Side-chain substitutions in a minibinder against a DUF1904 domain-containing protein

The target is a DUF1904 domain-containing protein from an unclassified Catenovulum.

Target sequence: MPHLRLYAVSEAVAETLSETLLPELAQLTQSPLEDYNIQLIQSQFYQAGQKSQGNPQVEVLWFERALHIQNKCAKAITNALLPYYENTDIQVAFTVIGHKQYYINGEHF

Starting minibinder sequence: HVLTEYEKELDRMQGRFQAFMLKVKLDRAKRNGASEEEKQQIVRDFIEFVEGMAPDIREAGFAAGRKVLAAQ

Computed backbone of the complex, before any changes:
Amino acid sequence: MPHLRLYAVSEAVAETLSETLLPELAQLTQSPLEDYNIQLIQSQFYQAGQKSQGNPQVEVLWFERALHIQNKCAKAITNALLPYYENTDIQVAFTVIGHKQYYINGEHF
Amino acid sequence: HVLTEYEKELDRMQGRFQAFMLKVKLDRAKRNGASEEEKQQIVRDFIEFVEGMAPDIREAGFAAGRKVLAAQ
């Protein structure tokens, strides 16, 4: 943790972000790079009764950070995606996980 | 920026998480038959990383880390 879930993002972009964006996020949050991962989620968007391509969407599952750090992370994610998705609305959401809601090998901290 | 008490507690939680990861790595090393040198490197890496963190993260991380090591 943190876990980044990517929707409407190509496999090639996800691979690139794992080498470029994750180090930047680790630096911004003073966390080990090895704590970060990207999960590419295959999905189909629908709008007005039809299939749509949707917009790039990133969900960050993490333990809460101060708002000024969260703002920097949201901007870093957006800026990393922008060159690949210039004509989209890039969406970033943070899902806060409590420490008692995150288990490794059946234990929490 | 001057941290609020709420923000200081968020930092302490980050320190405790690093100590939890120390435990996870040591438990994995034991399961995999790691040498004493390999386990000592895991501890050194934890100390080096946590020492460079913000004050409340560092304090909470070392406090929790000492408990992890004592239980080894």

All structures, and all judgments of whether a substitution strengthens, weakens or maintains binding, are computed rather than measured.

The first mutant carries Q18I, which probably makes no difference to predicted binding. In the binder's first helix, Q18 rests against target P32 and hydrogen-bonds to target D35, whereas isoleucine only grazes the target's Q30 and P32. New hydrogen bonds from binder H1 and Q14 may offset the loss. The starting design is retained.

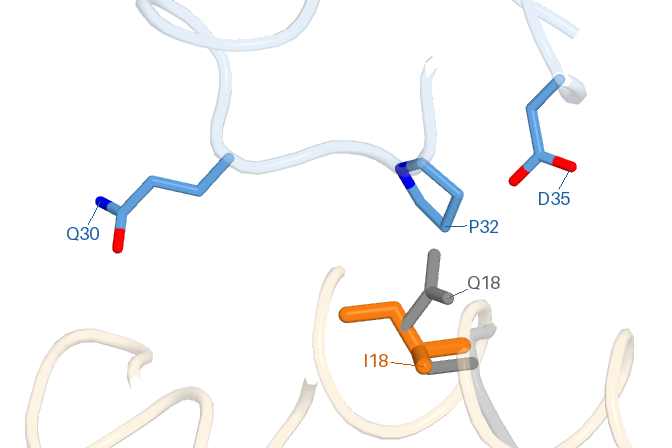
Q18I near target Q30, P32 and D35, with the old side chain in gray, the new one in orange and target residues in blue. Throughout, dashed lines are the polar contacts of just the one model drawn; the text goes by what most predictions agree on, which may be fewer bonds.

The binder bearing Q18R is predicted to engage the target more tightly than the starting design does. Arginine keeps the contact with target P32 and replaces the hydrogen bond to target D35 with a salt bridge, a pairing of opposite charges that plausibly explains the gain. This mutant becomes the best design so far.

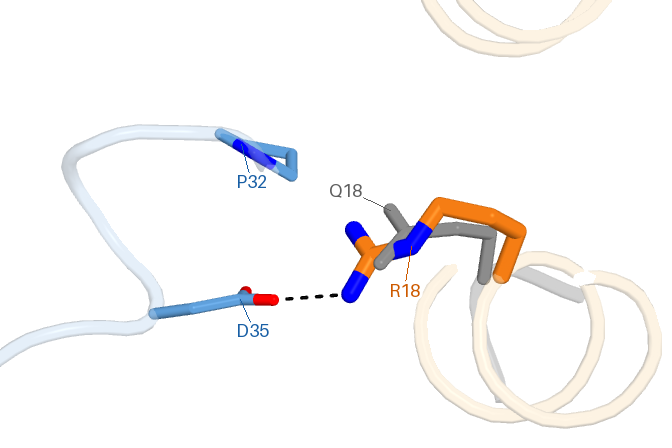
Q18R beside target P32 and D35.

R16M leaves predicted binding about where it was. Arginine and methionine both lie against target F109 from the first helix, which suggests that this contact depends on a long side chain more than on its charge. The substitution is not kept.

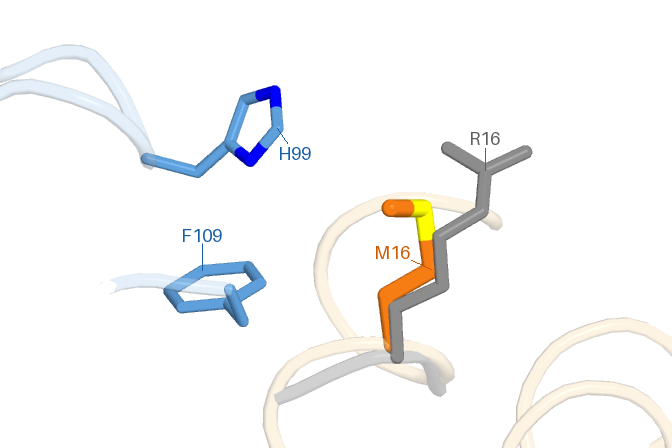
R16M with target H99 and F109.

Modeling suggests that, upon L10Y, the binder loses affinity for the target. Leucine in the first helix fits against target E64 and R65. Tyrosine keeps these contacts, reaches target A66 and hydrogen-bonds to E64, but binder Y6 loses its hold on that glutamate. The larger ring may be displacing its neighbor, and L10 stays.

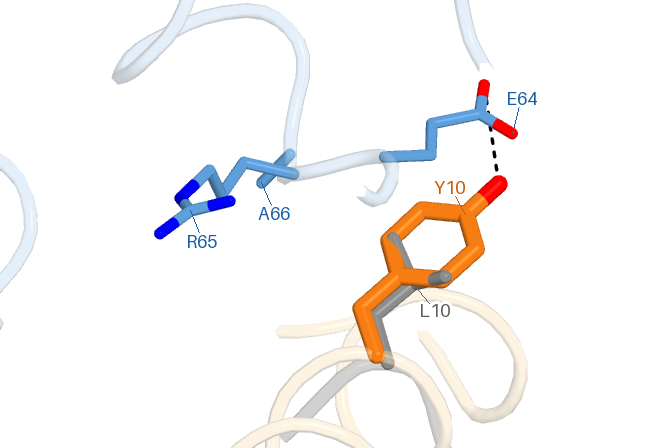
L10Y with target E64, R65 and A66.

For Y6H, the prediction is little change in binding. Histidine at this first-helix position preserves tyrosine's hydrogen bond to target E64 without the accompanying packing, so that packing seems to contribute little. The design keeps Y6.

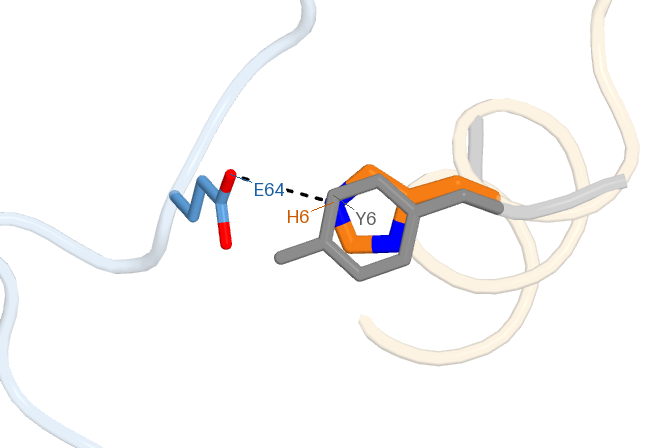
Y6H beside target E64.

With Y6R, the binder is expected to hold the target about as tightly as the best design so far does. A salt bridge to target E64 replaces the tyrosine's hydrogen bond and packing. Several polar partners apparently serve this glutamate comparably well, and the arginine is not adopted.

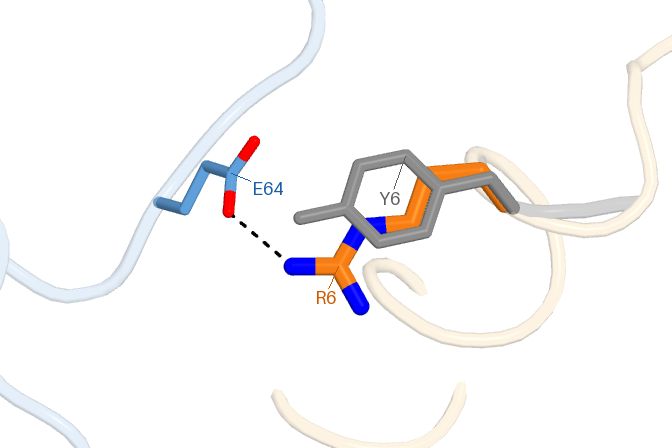
Y6R beside target E64.

The next mutant combines Q14Y and F17M in the first helix, and the pair impairs predicted binding. Binder Q14 hydrogen-bonds to target R65, whereas tyrosine leans on R65 and bonds to target S31 and the backbone of target Q30. Methionine, like the phenylalanine it replaces, touches target F63 and F109, while binder F49 loses contact with Q30. Removing a ring from between aromatic partners could be costly, but the effects of the two substitutions cannot be separated. Neither is kept.

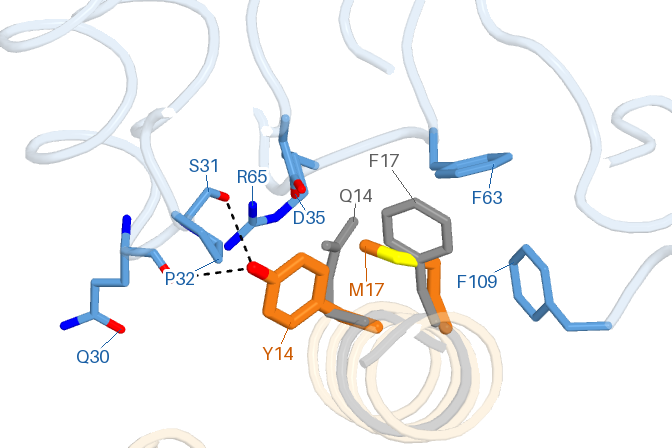
Q14Y and F17M among target Q30, S31, P32, D35, F63, R65 and F109.

Upon M13I and K25Q, both in the first helix, the modeled binder retains its affinity. Isoleucine takes over methionine's contacts with target H99 and F109, while glutamine gives up lysine's salt bridge to target E34 and finds no stable partner. The bridge therefore appears dispensable, unless the isoleucine compensates for it. The best design so far is unchanged.

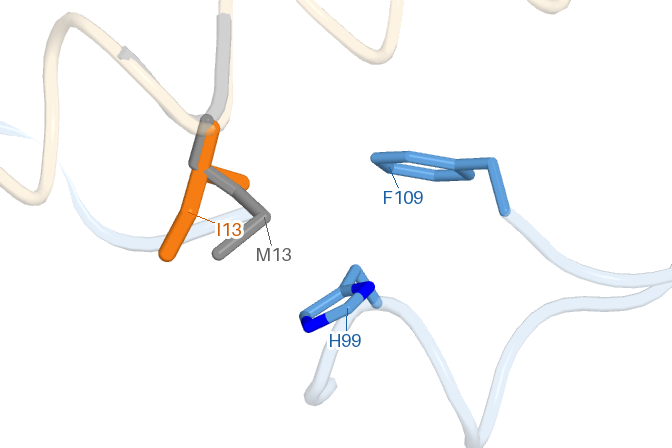
M13I with target H99 and F109.

D11L together with F17Y brings a predicted improvement in binding. Position 11, in the first helix, has no persistent contact with the target as either aspartate or leucine. Tyrosine at 17 preserves the ring's contacts with target F63 and F109, and its hydroxyl adds a hydrogen bond to the backbone of target M1. That bond is an attractive explanation, although leucine also favors a helix more than aspartate does, and neither substitution is tested alone. Both are carried forward with Q18R.

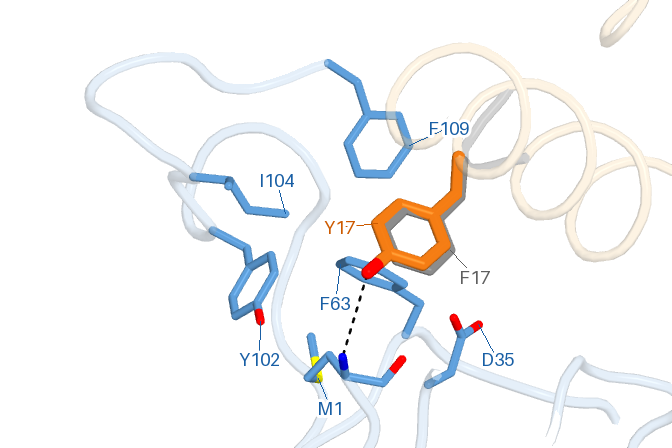
F17Y among target M1, D35, F63, Y102, I104 and F109.

The binder bearing R18K and F49M is predicted to engage the target less tightly than the best design so far does. Lysine keeps the positive charge but loses arginine's contact with target P32 and its bridge to target D35, bonding instead to the backbone of target Q30. Position 49, in the second helix, touches P32 before and after, and binder A54 and I57 gain contacts with Q30. The lost bridge is a likely cause, though F49M may contribute. The pair is discarded.

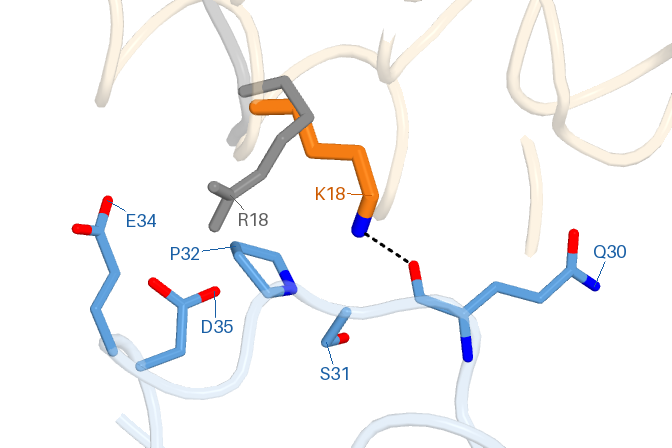
R18K near target Q30, S31, P32, E34 and D35.

The first-helix pair E7L and L10H greatly impairs computed binding. Leucine at 7 loses glutamate's contact with target A66. Histidine at 10 touches target E64 and bonds to its backbone, but no longer lies against target R65. Binder H1, Y6 and Q14 also lose contacts, although binder Y17 and M21 gain some. The early part of the helix seems to sit less well, and neither substitution is retained.

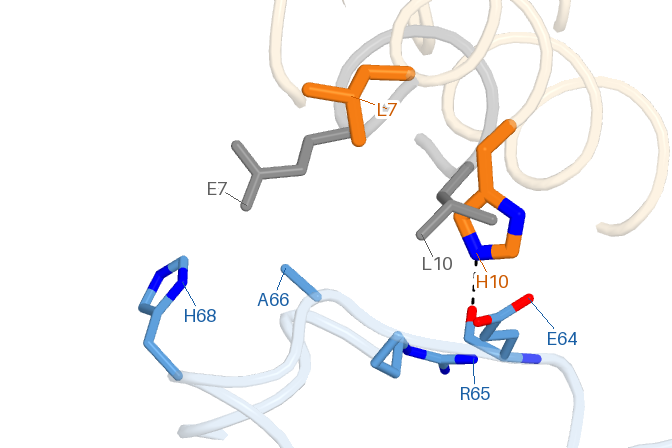
E7L and L10H with target E64, R65, A66 and H68.

Modeling suggests that the binder keeps its affinity after K67A. This third-helix position makes no lasting contact with the target as lysine or as alanine, which is consistent with the neutral result. The lysine remains.

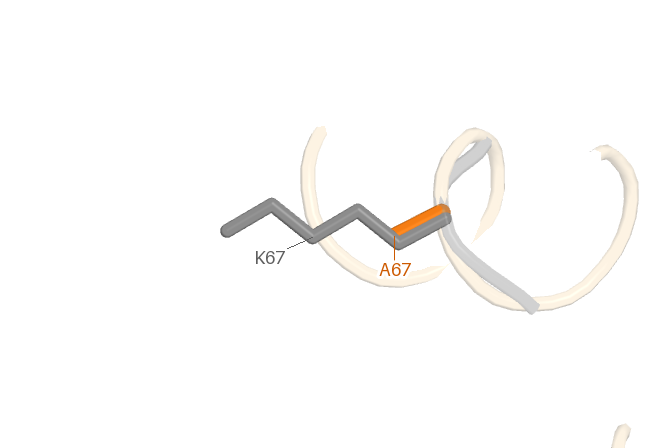
K67A, with no target residue near enough to be drawn.

For Y17R, the prediction is weaker binding. Arginine still touches target F63 and F109 and adds packing and a hydrogen bond with target H99, but it loses the bond to target M1 and brings a positive charge close to target R65. Binder M13 and R16 also lose contact with F109. Charge repulsion and the missing ring may both matter, and Y17 is kept.

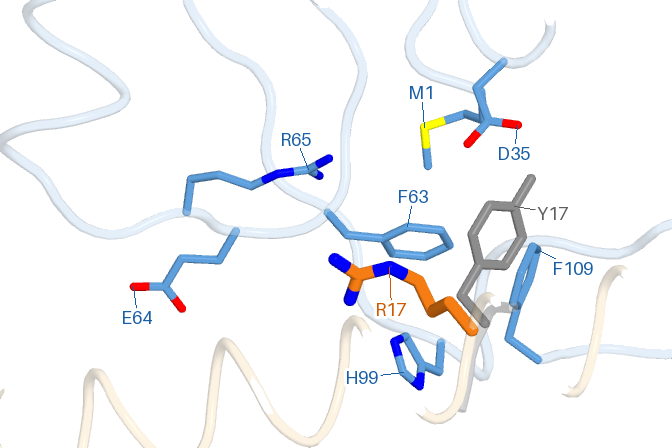
Y17R among target M1, D35, F63, E64, R65, H99 and F109.

With Y17W and F20S, the binder is expected to hold the target far less tightly than the best design so far does. Tryptophan stays against target F63 and F109 but lacks the bond to target M1. One helical turn along, binder F20 spans target I104, E107, H108 and F109, of which serine reaches only F109. Binder M13, Q14 and R16 lose contacts too. Uncovering this broad patch is a plausible cause, although the bulkier tryptophan could share the blame. Both substitutions are dropped.

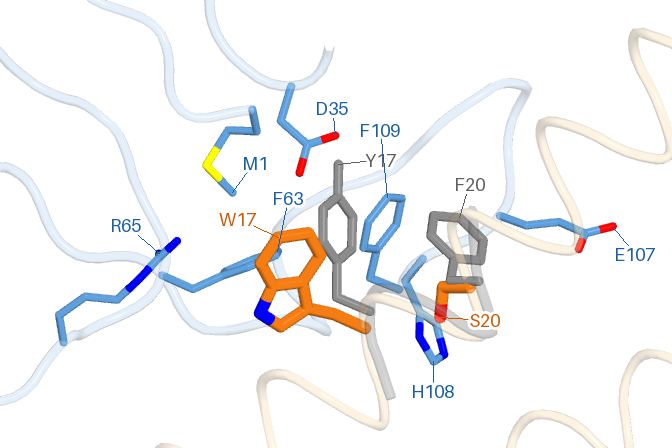
Y17W and F20S among target M1, D35, F63, R65, E107, H108 and F109.

R18T impairs predicted binding. The short threonine keeps neither the packing against target P32 nor the salt bridge to target D35, and makes no stable contact of its own. As a lone substitution, it supports the inference that arginine's reach and charge are useful here, and R18 stays.

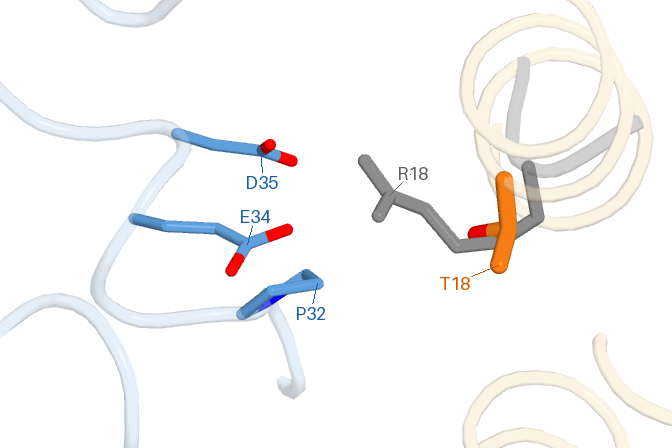
R18T near target P32, E34 and D35.

Upon Q14E and R18E, the modeled binder suffers a large loss of affinity. Glutamate at 14 touches target R65 without glutamine's hydrogen bond. Glutamate at 18 still meets target P32, but sets a negative charge beside target D35. Turning attraction into repulsion probably accounts for part of the loss, though the share of each substitution is unknown. Neither is carried forward.

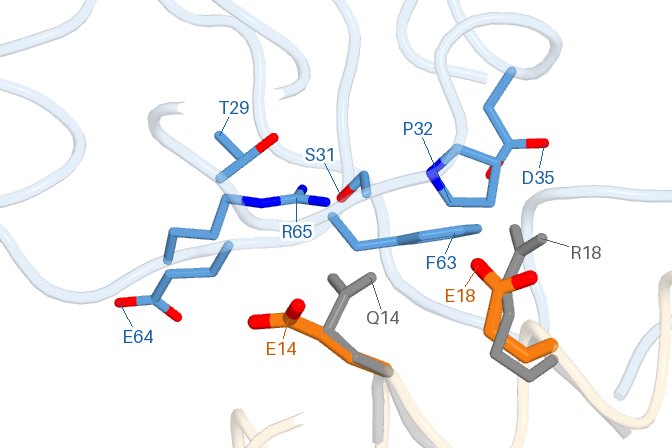
Q14E and R18E among target T29, S31, P32, D35, F63, E64 and R65.

M53R yields a predicted improvement in binding. Methionine, in the loop after the second helix, has no regular contact with the target, whereas arginine lies against target Q30, and the backbone of binder A54 gains a hydrogen bond to the same residue. Binder Q14 shifts its hydrogen bond from target R65 to the backbone of target T29, and binder D27 comes near the similarly charged target E107. Better anchoring of the loop seems to outweigh any repulsion, and this mutant becomes the best design so far.

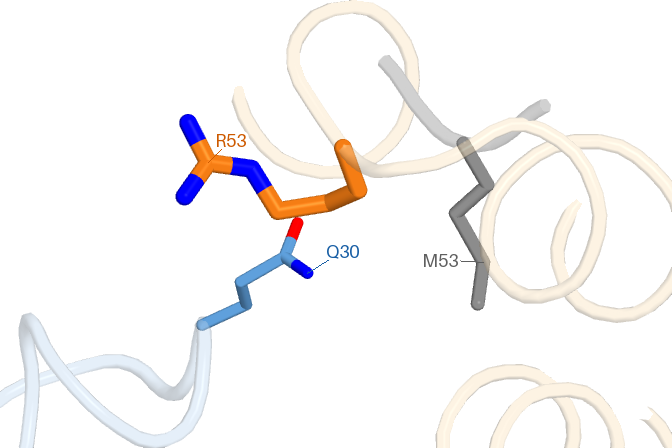
M53R beside target Q30.

The binder bearing L10D is predicted to engage the target far less tightly than the best design so far does. Where leucine sits against target E64 and R65, aspartate only brushes these residues and target A66, and binder Q14 loses its bond to target T29. A short, charged side chain presumably cannot replace leucine's nonpolar surface, particularly near a glutamate. The substitution is rejected.

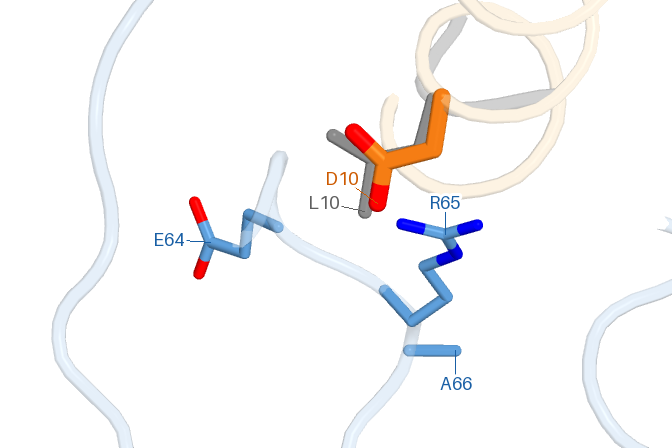
L10D with target E64, R65 and A66.

The best design overall carries D11L, F17Y, Q18R and M53R. It is predicted to bind far better than the starting design, and its interface is modeled with confidence.

Final sequence: HVLTEYEKELLRMQGRYRAFMLKVKLDRAKRNGASEEEKQQIVRDFIEFVEGRAPDIREAGFAAGRKVLAAQ

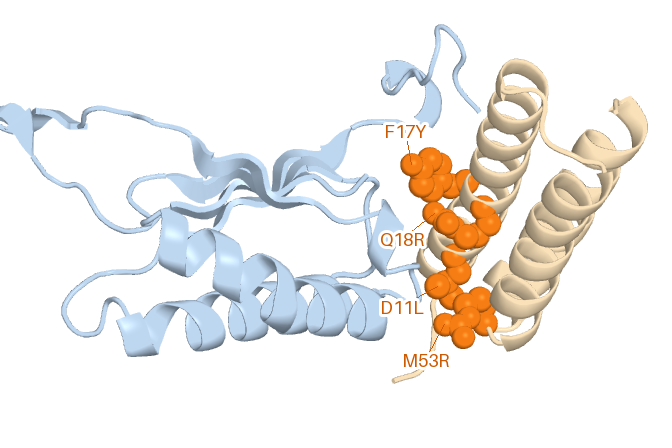
The whole final complex, with the target in pale blue, the binder in pale orange and the side chains that differ from the start as orange spheres.

Against this target, the predictions favor an interface carried mainly by the binder's first helix. Position 10 does best with leucine against target E64 and R65, since every mutant placing tyrosine, histidine or aspartate there fares worse. Position 17 suits a phenylalanine or tyrosine ring against target F63 and F109. Tyrosine is favored in company with L11, although its hydrogen bond to target M1 does not persist in the final model. Position 18 calls for arginine, which lies on target P32 and pairs with target D35, and position 20 probably needs a large ring to cover target I104 and E107 to F109. Outside this helix, the predictions favor arginine at loop position 53, against target Q30.

Binder positions 6, 13, 16, 25 and 67 tolerate the substitutions tried, with no predicted gain. The models argue against shortening the side chains at binder positions 10, 18 and probably 20, and against placing a positive charge near target R65 or, it seems, a negative one beside target D35. An added hydrogen bond or salt bridge does not by itself raise predicted affinity, and is most promising where the existing packing survives.